# Designing a nanobody against a Tenacibaculum lipocalin family protein

The target was a lipocalin family protein from Tenacibaculum.

Target sequence: MKKTILKTMVLAISSLYFTSCSSSDEEPTSNLELSGIWKYQQKLVDGVDKLDDCQRKSTSNIKANGTFESTFYLETNGDCKIDDNVNGSWKRIDENKFKVVGKDVTINLINANKYELLINNQSNYKEVWIKQ

Starting nanobody, numbered sequentially rather than by an antibody scheme: EVQLAESGGGLVEPGGSLRLSCAASGRSIDDSNMGWGRQAPGKQRELVATITFDGITNYVDSVKGRFTISRDNAKNTVYLQMNSLKPEDTAVYYCNALYTISFTYPKDSWGQGTQVTVSS

Predicted structure:
């Protein structure tokens, strides 16, 4: 949160958040349907899955409070290891429209255990996540 | 993880041309934004040319019109055609890949570099 990129986003976002002394920021009930631990199932580029078995160990813990914590696995020298952890924010804008780390995406809940993530104006890209 | 191997550097006279190649291995570059950076002695590395996964190019002013980045995804390779070379282009040139592990996790990688020397 103190990195240069976050400083730039905080400047853009700080006008939205600095006015809140309110204690009324309760998580919307609709946030509960996305909350939980999700496993990375597919990354489709032009309909072709780009994940390997190591990357499918990756997870995202989506929290109803508008944050997430992801753990990504990559193969290094034949060994499947955690490559990094990624933390960020998410917010529902409309039924299936979201901002994730400030970027607009579509998240379609196919069912309670599966969602698909689409990037706006990029029909050749889809992520598939399954509930763990 | 992607490994990037640059080649095609060398010694050239001012006004000359060189073509750099960057062979990627370990993963496909077809969903990656690619680029070339350079580092002159005593200076920080700078990206000078970029090409998106879908082919959109960008250049810094100092090389625009002289350098052309291109990609061949079938060969998993990126190129930098450098024309009208000047002594100030002398640097180690590095290939860069910015690839999307996930929408929330872009990752970049750099090659080991290839020396370009432009001397009169």
């Amino acid at each position: 949160m103190k990195k240069t990129i976050l400083k730039t986003m905080v400047l853009a976002i700080s006008s939205l958040y600095f006015t809140s002394c309110s204690s009324s920021d309760e998580e919307p009930t609709s946030n509960l349907e996305l909350s939980g631990i999700w496993k990375y199932q597919q990354k489709l580029v032009d309909g072709v899955d780009k994940l390997d078995d190591c990357q499918r160990k990756s997870t995202s813990n989506i929290k109803a409070n508008g944050t997430f914590e992801s753990t990504f696995y990559l193969e290094t020298n034949g060994d499947c290891k955690i490559d990094d952890n990624v933390n960020g924010s998410w917010k529902r804008i409309d039924e299936n429209k979201f901002k994730v780390v400030g970027k607009d995406v579509t998240i379609n809940l196919i069912n309670a255990n599966k969602y698909e993530l689409l990037i706006n104006n990029q029909s050749n890209y889809k992520e598939v996540w399954i509930k763990q | 993880e992607v490994q990037l191997a640059e080649s095609g550097g060398g010694l050239v006279e001012p006004g000359g041309s060189l073509r750099l190649s960057c062979a990627a291995s370990g993963r496909s570059i077809d969903d990656s934004n690619m680029g070339w950076g350079r580092q002159a002695p005593g200076k920080q590395r700078e990206l000078v040319a970029t090409i998106t996964f879908d082919g959109i190019t960008n250049y810094v002013d100092s090389v625009k019109g002289r350098f052309t980045i291109s990609r061949d995804n079938a060969k998993n390779t990126v190129y930098l055609q450098m024309n009208s070379l000047k002594p100030e282009d002398t640097a180690v040139y590095y290939c860069n890949a910015l690839y999307t592990i996930s929408f929330t996790y872009p990752k970049d990688s750099w090659g080991q570099g290839t020396q370009v020397t432009v001397s009169s």

All structures and changes in binding described here were predicted by computation, not observed in an experiment.

## The CDR3 loop and its neighbours

In trial 1, the p.Tyr105Lys swap was predicted to be about neutral for affinity. In the binder's CDR3 loop, Tyr105 had rested against target Phe72, Asp83, Asp84 and Val86 and formed a hydrogen bond with Asp83. Lysine gave up Asp83 but kept the other neighbours and made a salt bridge with Asp84. The binder shifted, and its Phe103 gained a backbone hydrogen bond to target Tyr125. The new polar bonds may have offset the lost one, and the starting design was retained.

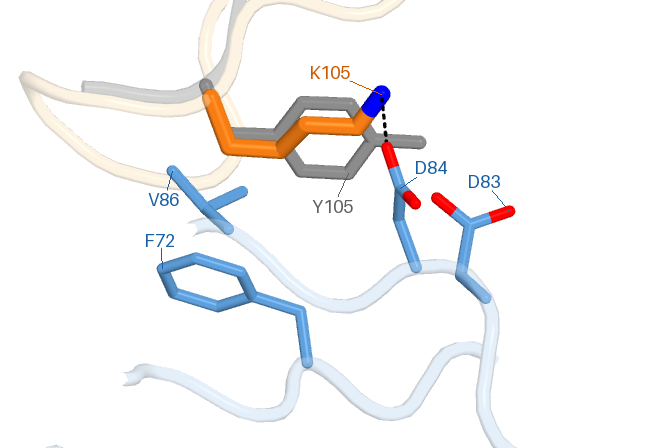
The p.Tyr105Lys swap, with the old side chain in gray, the new one in orange, and target Phe72, Asp83, Asp84 and Val86 in blue. Only one of the repeated predictions is pictured each time, with dashes for its possible hydrogen bonds; the text goes by what most predictions agree on, which may be fewer bonds.

What p.Phe103Leu did to predicted binding in trial 2 was leave it essentially as it was. Binder Phe103 lay on a largely hydrophobic patch formed by target Val100, Lys103, Val105, Leu117 and Ile119, and made a backbone hydrogen bond to target Glu127. Leucine reproduced all of these contacts, which suggested that the patch did not require an aromatic ring. The swap was not kept.

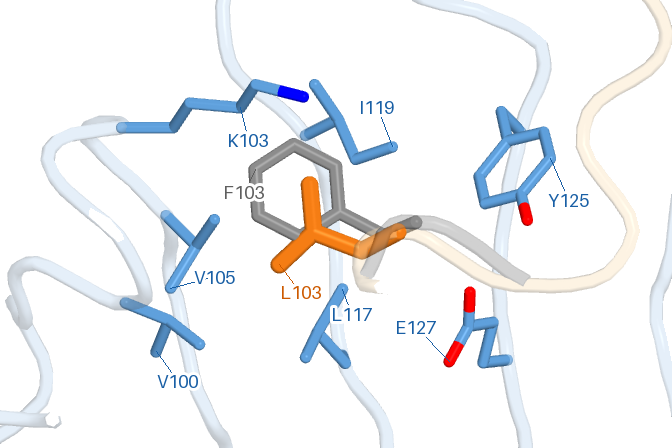
The p.Phe103Leu swap among target Val100, Lys103, Val105, Leu117, Ile119 and Glu127.

For p.Phe53Leu/p.Tyr105Lys/p.Lys107Arg, in trial 3, the prediction was weaker affinity. In CDR2, binder Phe53 had grazed target Gln122 and Asn124, whereas leucine brushed only Gln122. The binder moved, and its Lys105 now touched only target Val86, without the salt bridge seen in trial 1. Binder Arg107 preserved the salt bridge that lysine had made with target Asp83, but both this position and binder Ile101 lost contact with target Leu74. The sparser CDR3 packing offered a plausible explanation, although no single swap could be blamed, and all were dropped.

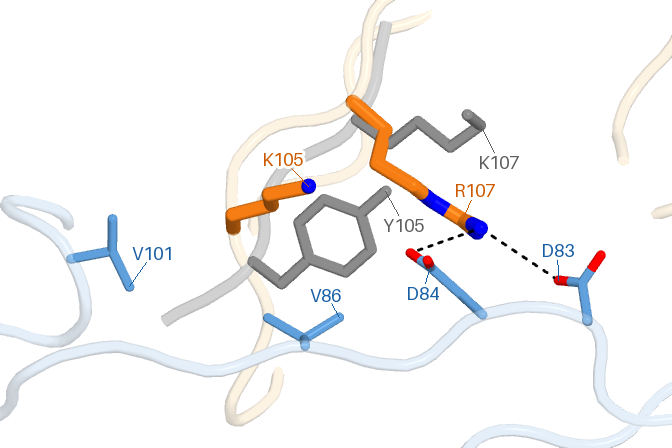
The p.Tyr105Lys/p.Lys107Arg swaps near target Asp83, Asp84 and Val86, with the earlier binder superimposed on the new placement.

## CDR1 and the contacts around target Tyr40 and Phe72

Carrying p.Asp31Glu/p.Phe53Thr/p.Ser102Pro in trial 4, the binder was predicted to hold the target far more weakly than the best design so far. The variant could not be placed reliably, so its contacts were unknown. Beforehand, binder Asp31 in CDR1 had formed a salt bridge with target Lys43, and binder Phe53 had made only glancing contact. Binder Ser102 had nestled against target Tyr40 and Phe72 while hydrogen bonding to Glu127. Proline has no hydroxyl and restricts the backbone, so it may have disrupted CDR3, but its effect was not isolated. The combination was discarded.

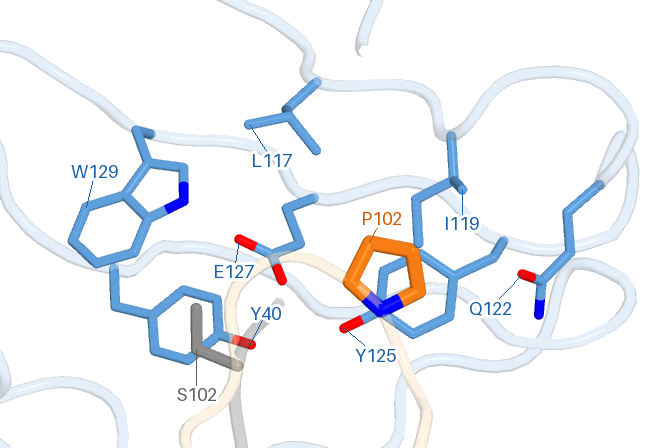
The p.Ser102Pro swap, overlaid on the earlier design's placement, near target Tyr40, Tyr125, Glu127 and Trp129.

In trial 5, the model suggested that p.Asp31Glu alone left affinity about where it was. The longer glutamate maintained the salt bridge with target Lys43 and, as the binder shifted, leaned on target Lys50 instead of Val45. Either acid apparently suited this site, which pointed to the other swaps, or to the combination, as the cause of the loss in trial 4. The binder kept Asp31.

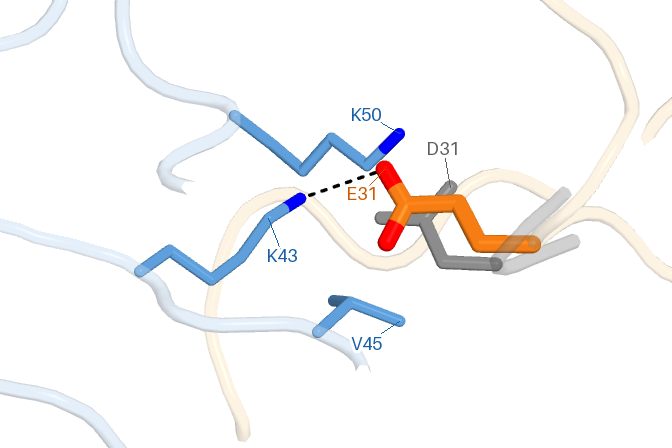
The p.Asp31Glu swap beside target Lys43, Val45 and Lys50.

The p.Ser102Tyr swap of trial 6 greatly reduced predicted affinity. Again no dependable arrangement of the complex emerged, so the explanation rested on the old contacts. Serine had fitted beside target Tyr40 and Phe72 within hydrogen bonding reach of Glu127. Tyrosine also carries a hydroxyl, but at the far end of a bulky ring for which there was probably no room. Serine stayed.

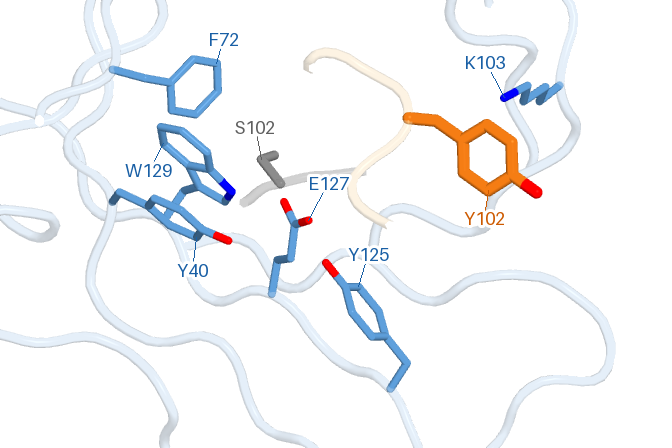
The p.Ser102Tyr swap, overlaid on the earlier design's placement, among target Tyr40, Phe72, Glu127 and Trp129.

In trial 7, what p.Tyr105Phe did to modelled binding was weaken it. The ring still lay against target Phe72, Asp83, Asp84 and Val86, but without its hydroxyl it could not hydrogen bond to Asp83. The binder also shifted, separating its Thr100 from target Tyr125, its Phe103 from target Lys103, and its Lys107 from target Leu74. Together with trial 1, this suggested that binder position 105 benefited from a polar bond to one of the target's aspartates. Tyrosine was retained.

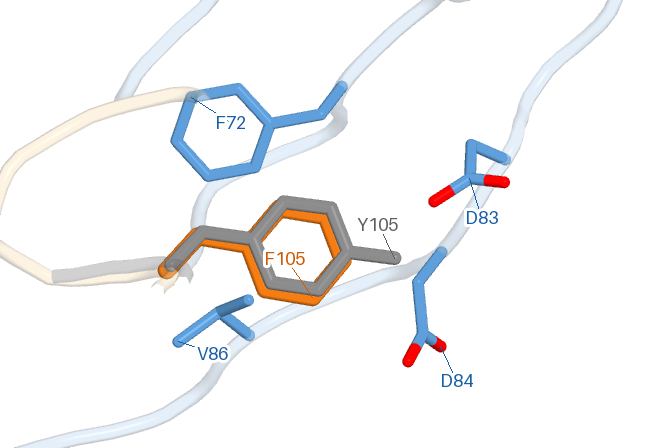
The p.Tyr105Phe swap against target Phe72, Asp83, Asp84 and Val86.

## Binder position 101 and its surroundings

For trial 8, p.Ile101Asp/p.Ser102Thr/p.Lys107Arg, the computed result was weaker affinity. Binder Ile101 had touched target Phe72 and Leu74 and made a backbone hydrogen bond to Tyr40. In the rearranged complex, aspartate stayed against target Tyr40 and Phe72 and gained a salt bridge with Lys43 and a backbone hydrogen bond to Lys103. However, it left target Leu74 and approached the like charge of Glu127. Binder Thr102 moved onto target Val100 and Leu117 while still bonding to Glu127, and binder Arg107 paired with target Asp83 and touched Asp84.

Elsewhere, CDR1 and CDR2 gained some packing, but binder Thr100 lost its hold on target Lys43 and Tyr125. The new contacts apparently did not repay the cost of displacing the loop and bringing two acids together. The individual effects could not be separated, and none of these swaps was kept.

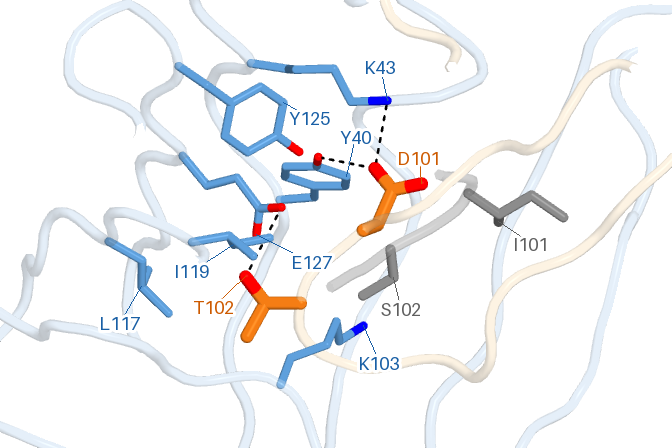
The p.Ile101Asp/p.Ser102Thr swaps near target Tyr40, Lys43, Lys103, Leu117 and Glu127, with the earlier binder superimposed on the new placement.

Carrying p.Ile101Gln in trial 9, the binder formed a far weaker predicted interaction than the best design so far. Glutamine kept the backbone bond to target Tyr40 and the contact with Phe72, and added a hydrogen bond to the backbone of Tyr73. As the binder shifted, its positions 101 and 107 both parted from target Leu74, which binder Arg27 now touched, and binder Thr100 left target Tyr125. A polar amide seemed poorly suited to the nonpolar surface of target Phe72 and Leu74, and the swap was rejected.

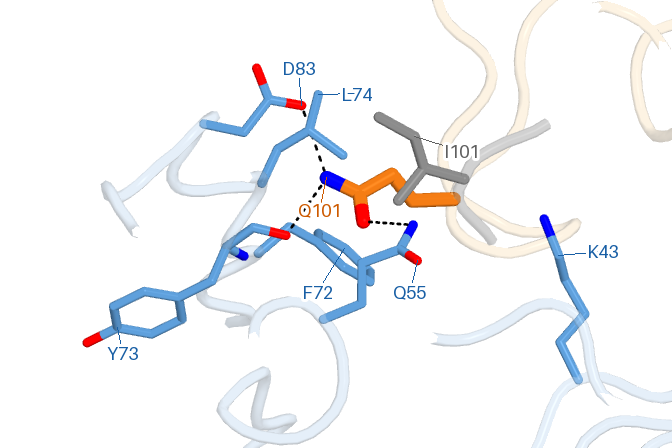
The p.Ile101Gln swap beside target Phe72, Tyr73 and Leu74.

In trial 10, the model suggested that p.Ile101Val left affinity higher than before. Valine made the same backbone bond to target Tyr40 and met the same Phe72 and Leu74, so the contacts alone did not explain the gain. Being nonpolar and branched like isoleucine, but one carbon smaller, it may have fitted with less strain. This variant became the best design so far, and Val101 was carried forward.

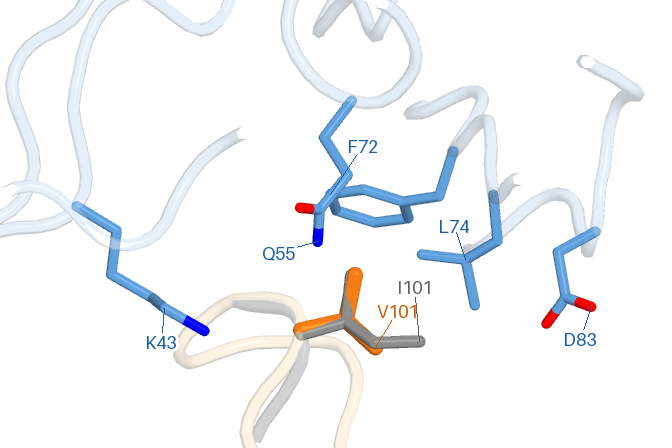
The p.Ile101Val swap near target Lys43, Gln55, Phe72 and Leu74.

## CDR1 and the flanks of CDR3

The p.Ser32Tyr swap of trial 11 sharply reduced predicted affinity relative to the Val101 design. Neither residue at this CDR1 position made lasting contact with the target. Nevertheless the binder moved, breaking the salt bridge between its Asp30 and target Lys50 and the contact between its Lys107 and target Leu74. The large ring may have acted indirectly, by crowding the binder's own loops. Serine was retained.

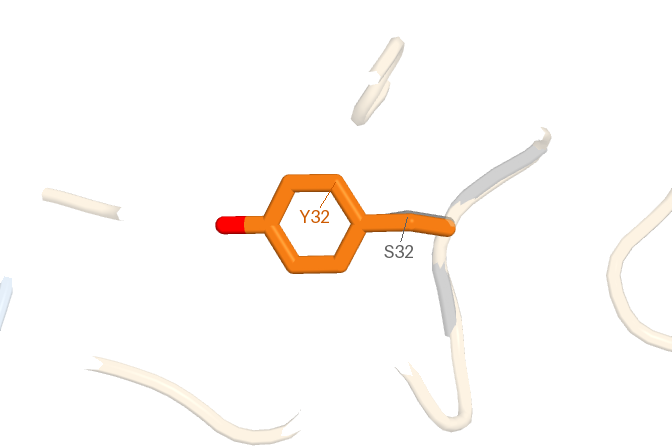
The p.Ser32Tyr swap, with the earlier binder superimposed on the new placement and no target residue near enough to appear.

For p.Asp30Ala/p.Tyr99Glu/p.Lys107Arg, in trial 12, the expected effect was a loss of affinity. Alanine removed the salt bridge from binder position 30 to target Lys50. Binder Tyr99 had hydrogen bonded to target Gln55 in the best design so far, whereas glutamate only skimmed it. Binder Arg107 still reached target Leu74 and paired with Asp83. The missing polar bonds were a likely cause, though the swaps were not tested separately, and the set was dropped.

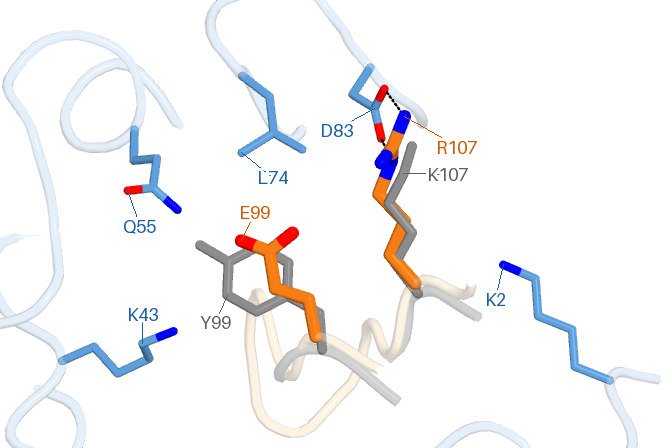
The p.Tyr99Glu/p.Lys107Arg swaps near target Lys43, Gln55, Leu74 and Asp83.

## The hydrophobic patch and the CDR2 edge

Carrying p.Asn58Asp/p.Phe103Val/p.Pro106Tyr in trial 13, the binder formed a stronger predicted interaction than the best design so far. Binder position 58, in CDR2, had no persistent target contact before or after. Binder Val103 no longer reached target Val100 and Val105, but kept Lys103, Leu117, Ile119 and the backbone bond to Glu127. Binder Tyr106 lay against target Lys103, where proline had made no stable contact, and binder Lys107 added packing against target Asp83. The new contacts, or a loop freed from proline's constraint, may have helped, but no swap could be credited alone. All were carried forward with Val101.

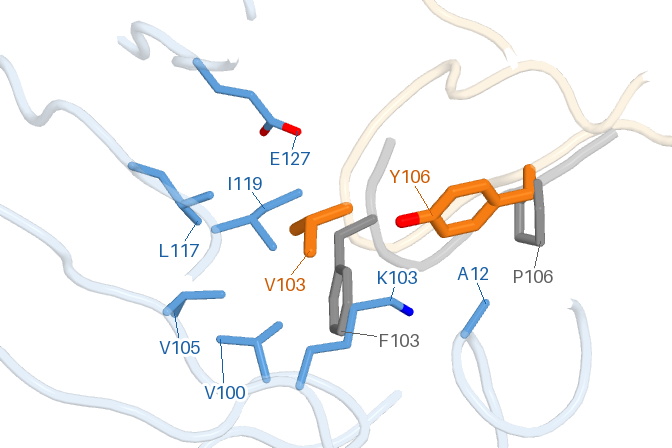
The p.Phe103Val/p.Pro106Tyr swaps near target Val100, Lys103, Val105, Leu117 and Ile119, with the earlier binder superimposed on the new placement.

In trial 14, the model suggested that p.Asp54Glu left affinity about level with that of the trial 13 design. Binder Asp54, in CDR2, had rested on target Gln122. Glutamate also reached target Asn124 and hydrogen bonded to the backbones of Ser123 and Asn124. The cost of ordering a longer side chain and displacing water may have cancelled the benefit, and aspartate stayed.

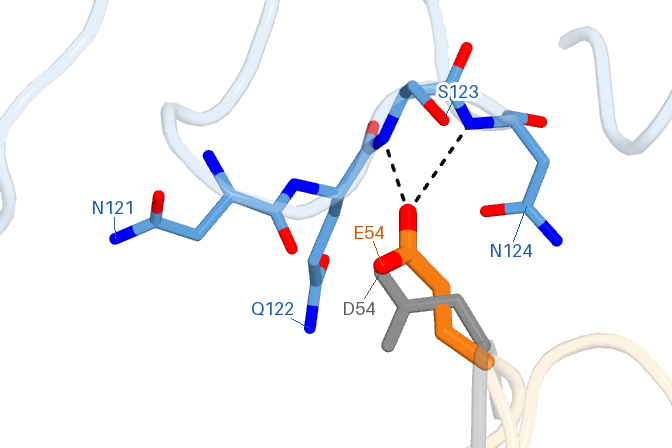
The p.Asp54Glu swap beside target Asn121, Gln122, Ser123 and Asn124.

The p.Tyr106Leu swap of trial 15 was roughly neutral for predicted affinity. Leucine only brushed target Lys103, against which tyrosine had lain. That ring contact therefore seemed unlikely to account by itself for the gain in trial 13. The binder kept Tyr106.

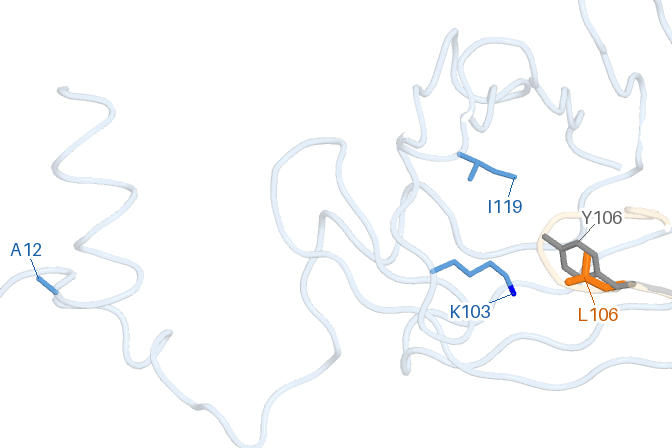
The p.Tyr106Leu swap near target Ala12, Lys103 and Ile119.

## The whole interface

The best design overall came from trial 13 and carried p.Asn58Asp/p.Ile101Val/p.Phe103Val/p.Pro106Tyr. It was predicted to bind far better than the starting nanobody, with moderate confidence in the modelled interface.

Final sequence: EVQLAESGGGLVEPGGSLRLSCAASGRSIDDSNMGWGRQAPGKQRELVATITFDGITDYVDSVKGRFTISRDNAKNTVYLQMNSLKPEDTAVYYCNALYTVSVTYYKDSWGQGTQVTVSS

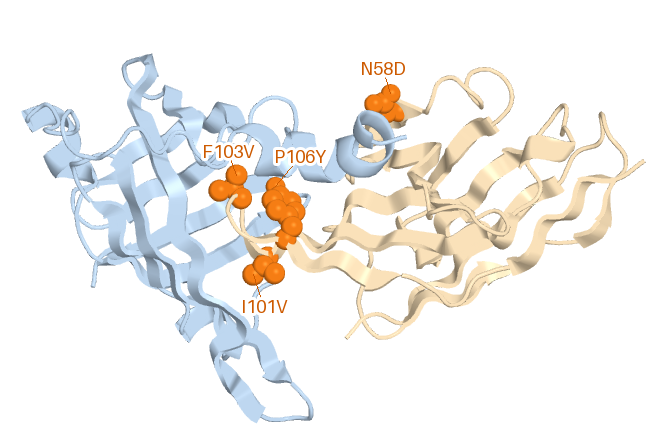
The final complex, with the target in pale blue, the binder in pale orange, and the side chains that differ from the start as orange spheres.

The predictions favored an interface carried mainly by binder residues 99 to 107 in CDR3. Position 101 did best with a compact, nonpolar valine against target Phe72 and Leu74, and position 102 with a small serine bonded to target Glu127. Binder position 103 accepted different hydrophobic side chains against target Leu117 and Ile119, while position 105 preferred tyrosine or lysine, able to bond to target Asp83 or Asp84. Tyrosine and leucine served about equally at binder position 106.

Around this core, the favored design kept salt bridges from binder Asp30, Asp31 and Lys107 to target Lys50, Lys43 and Asp83, respectively, and a hydrogen bond from binder Tyr99 to target Gln55. The predictions argued against bulky tyrosine at binder positions 32 and 102, a polar side chain at 101, and phenylalanine at 105. Proline at 102 and arginine at 107 appeared only in combinations predicted to bind more weakly, so their individual effects remained uncertain.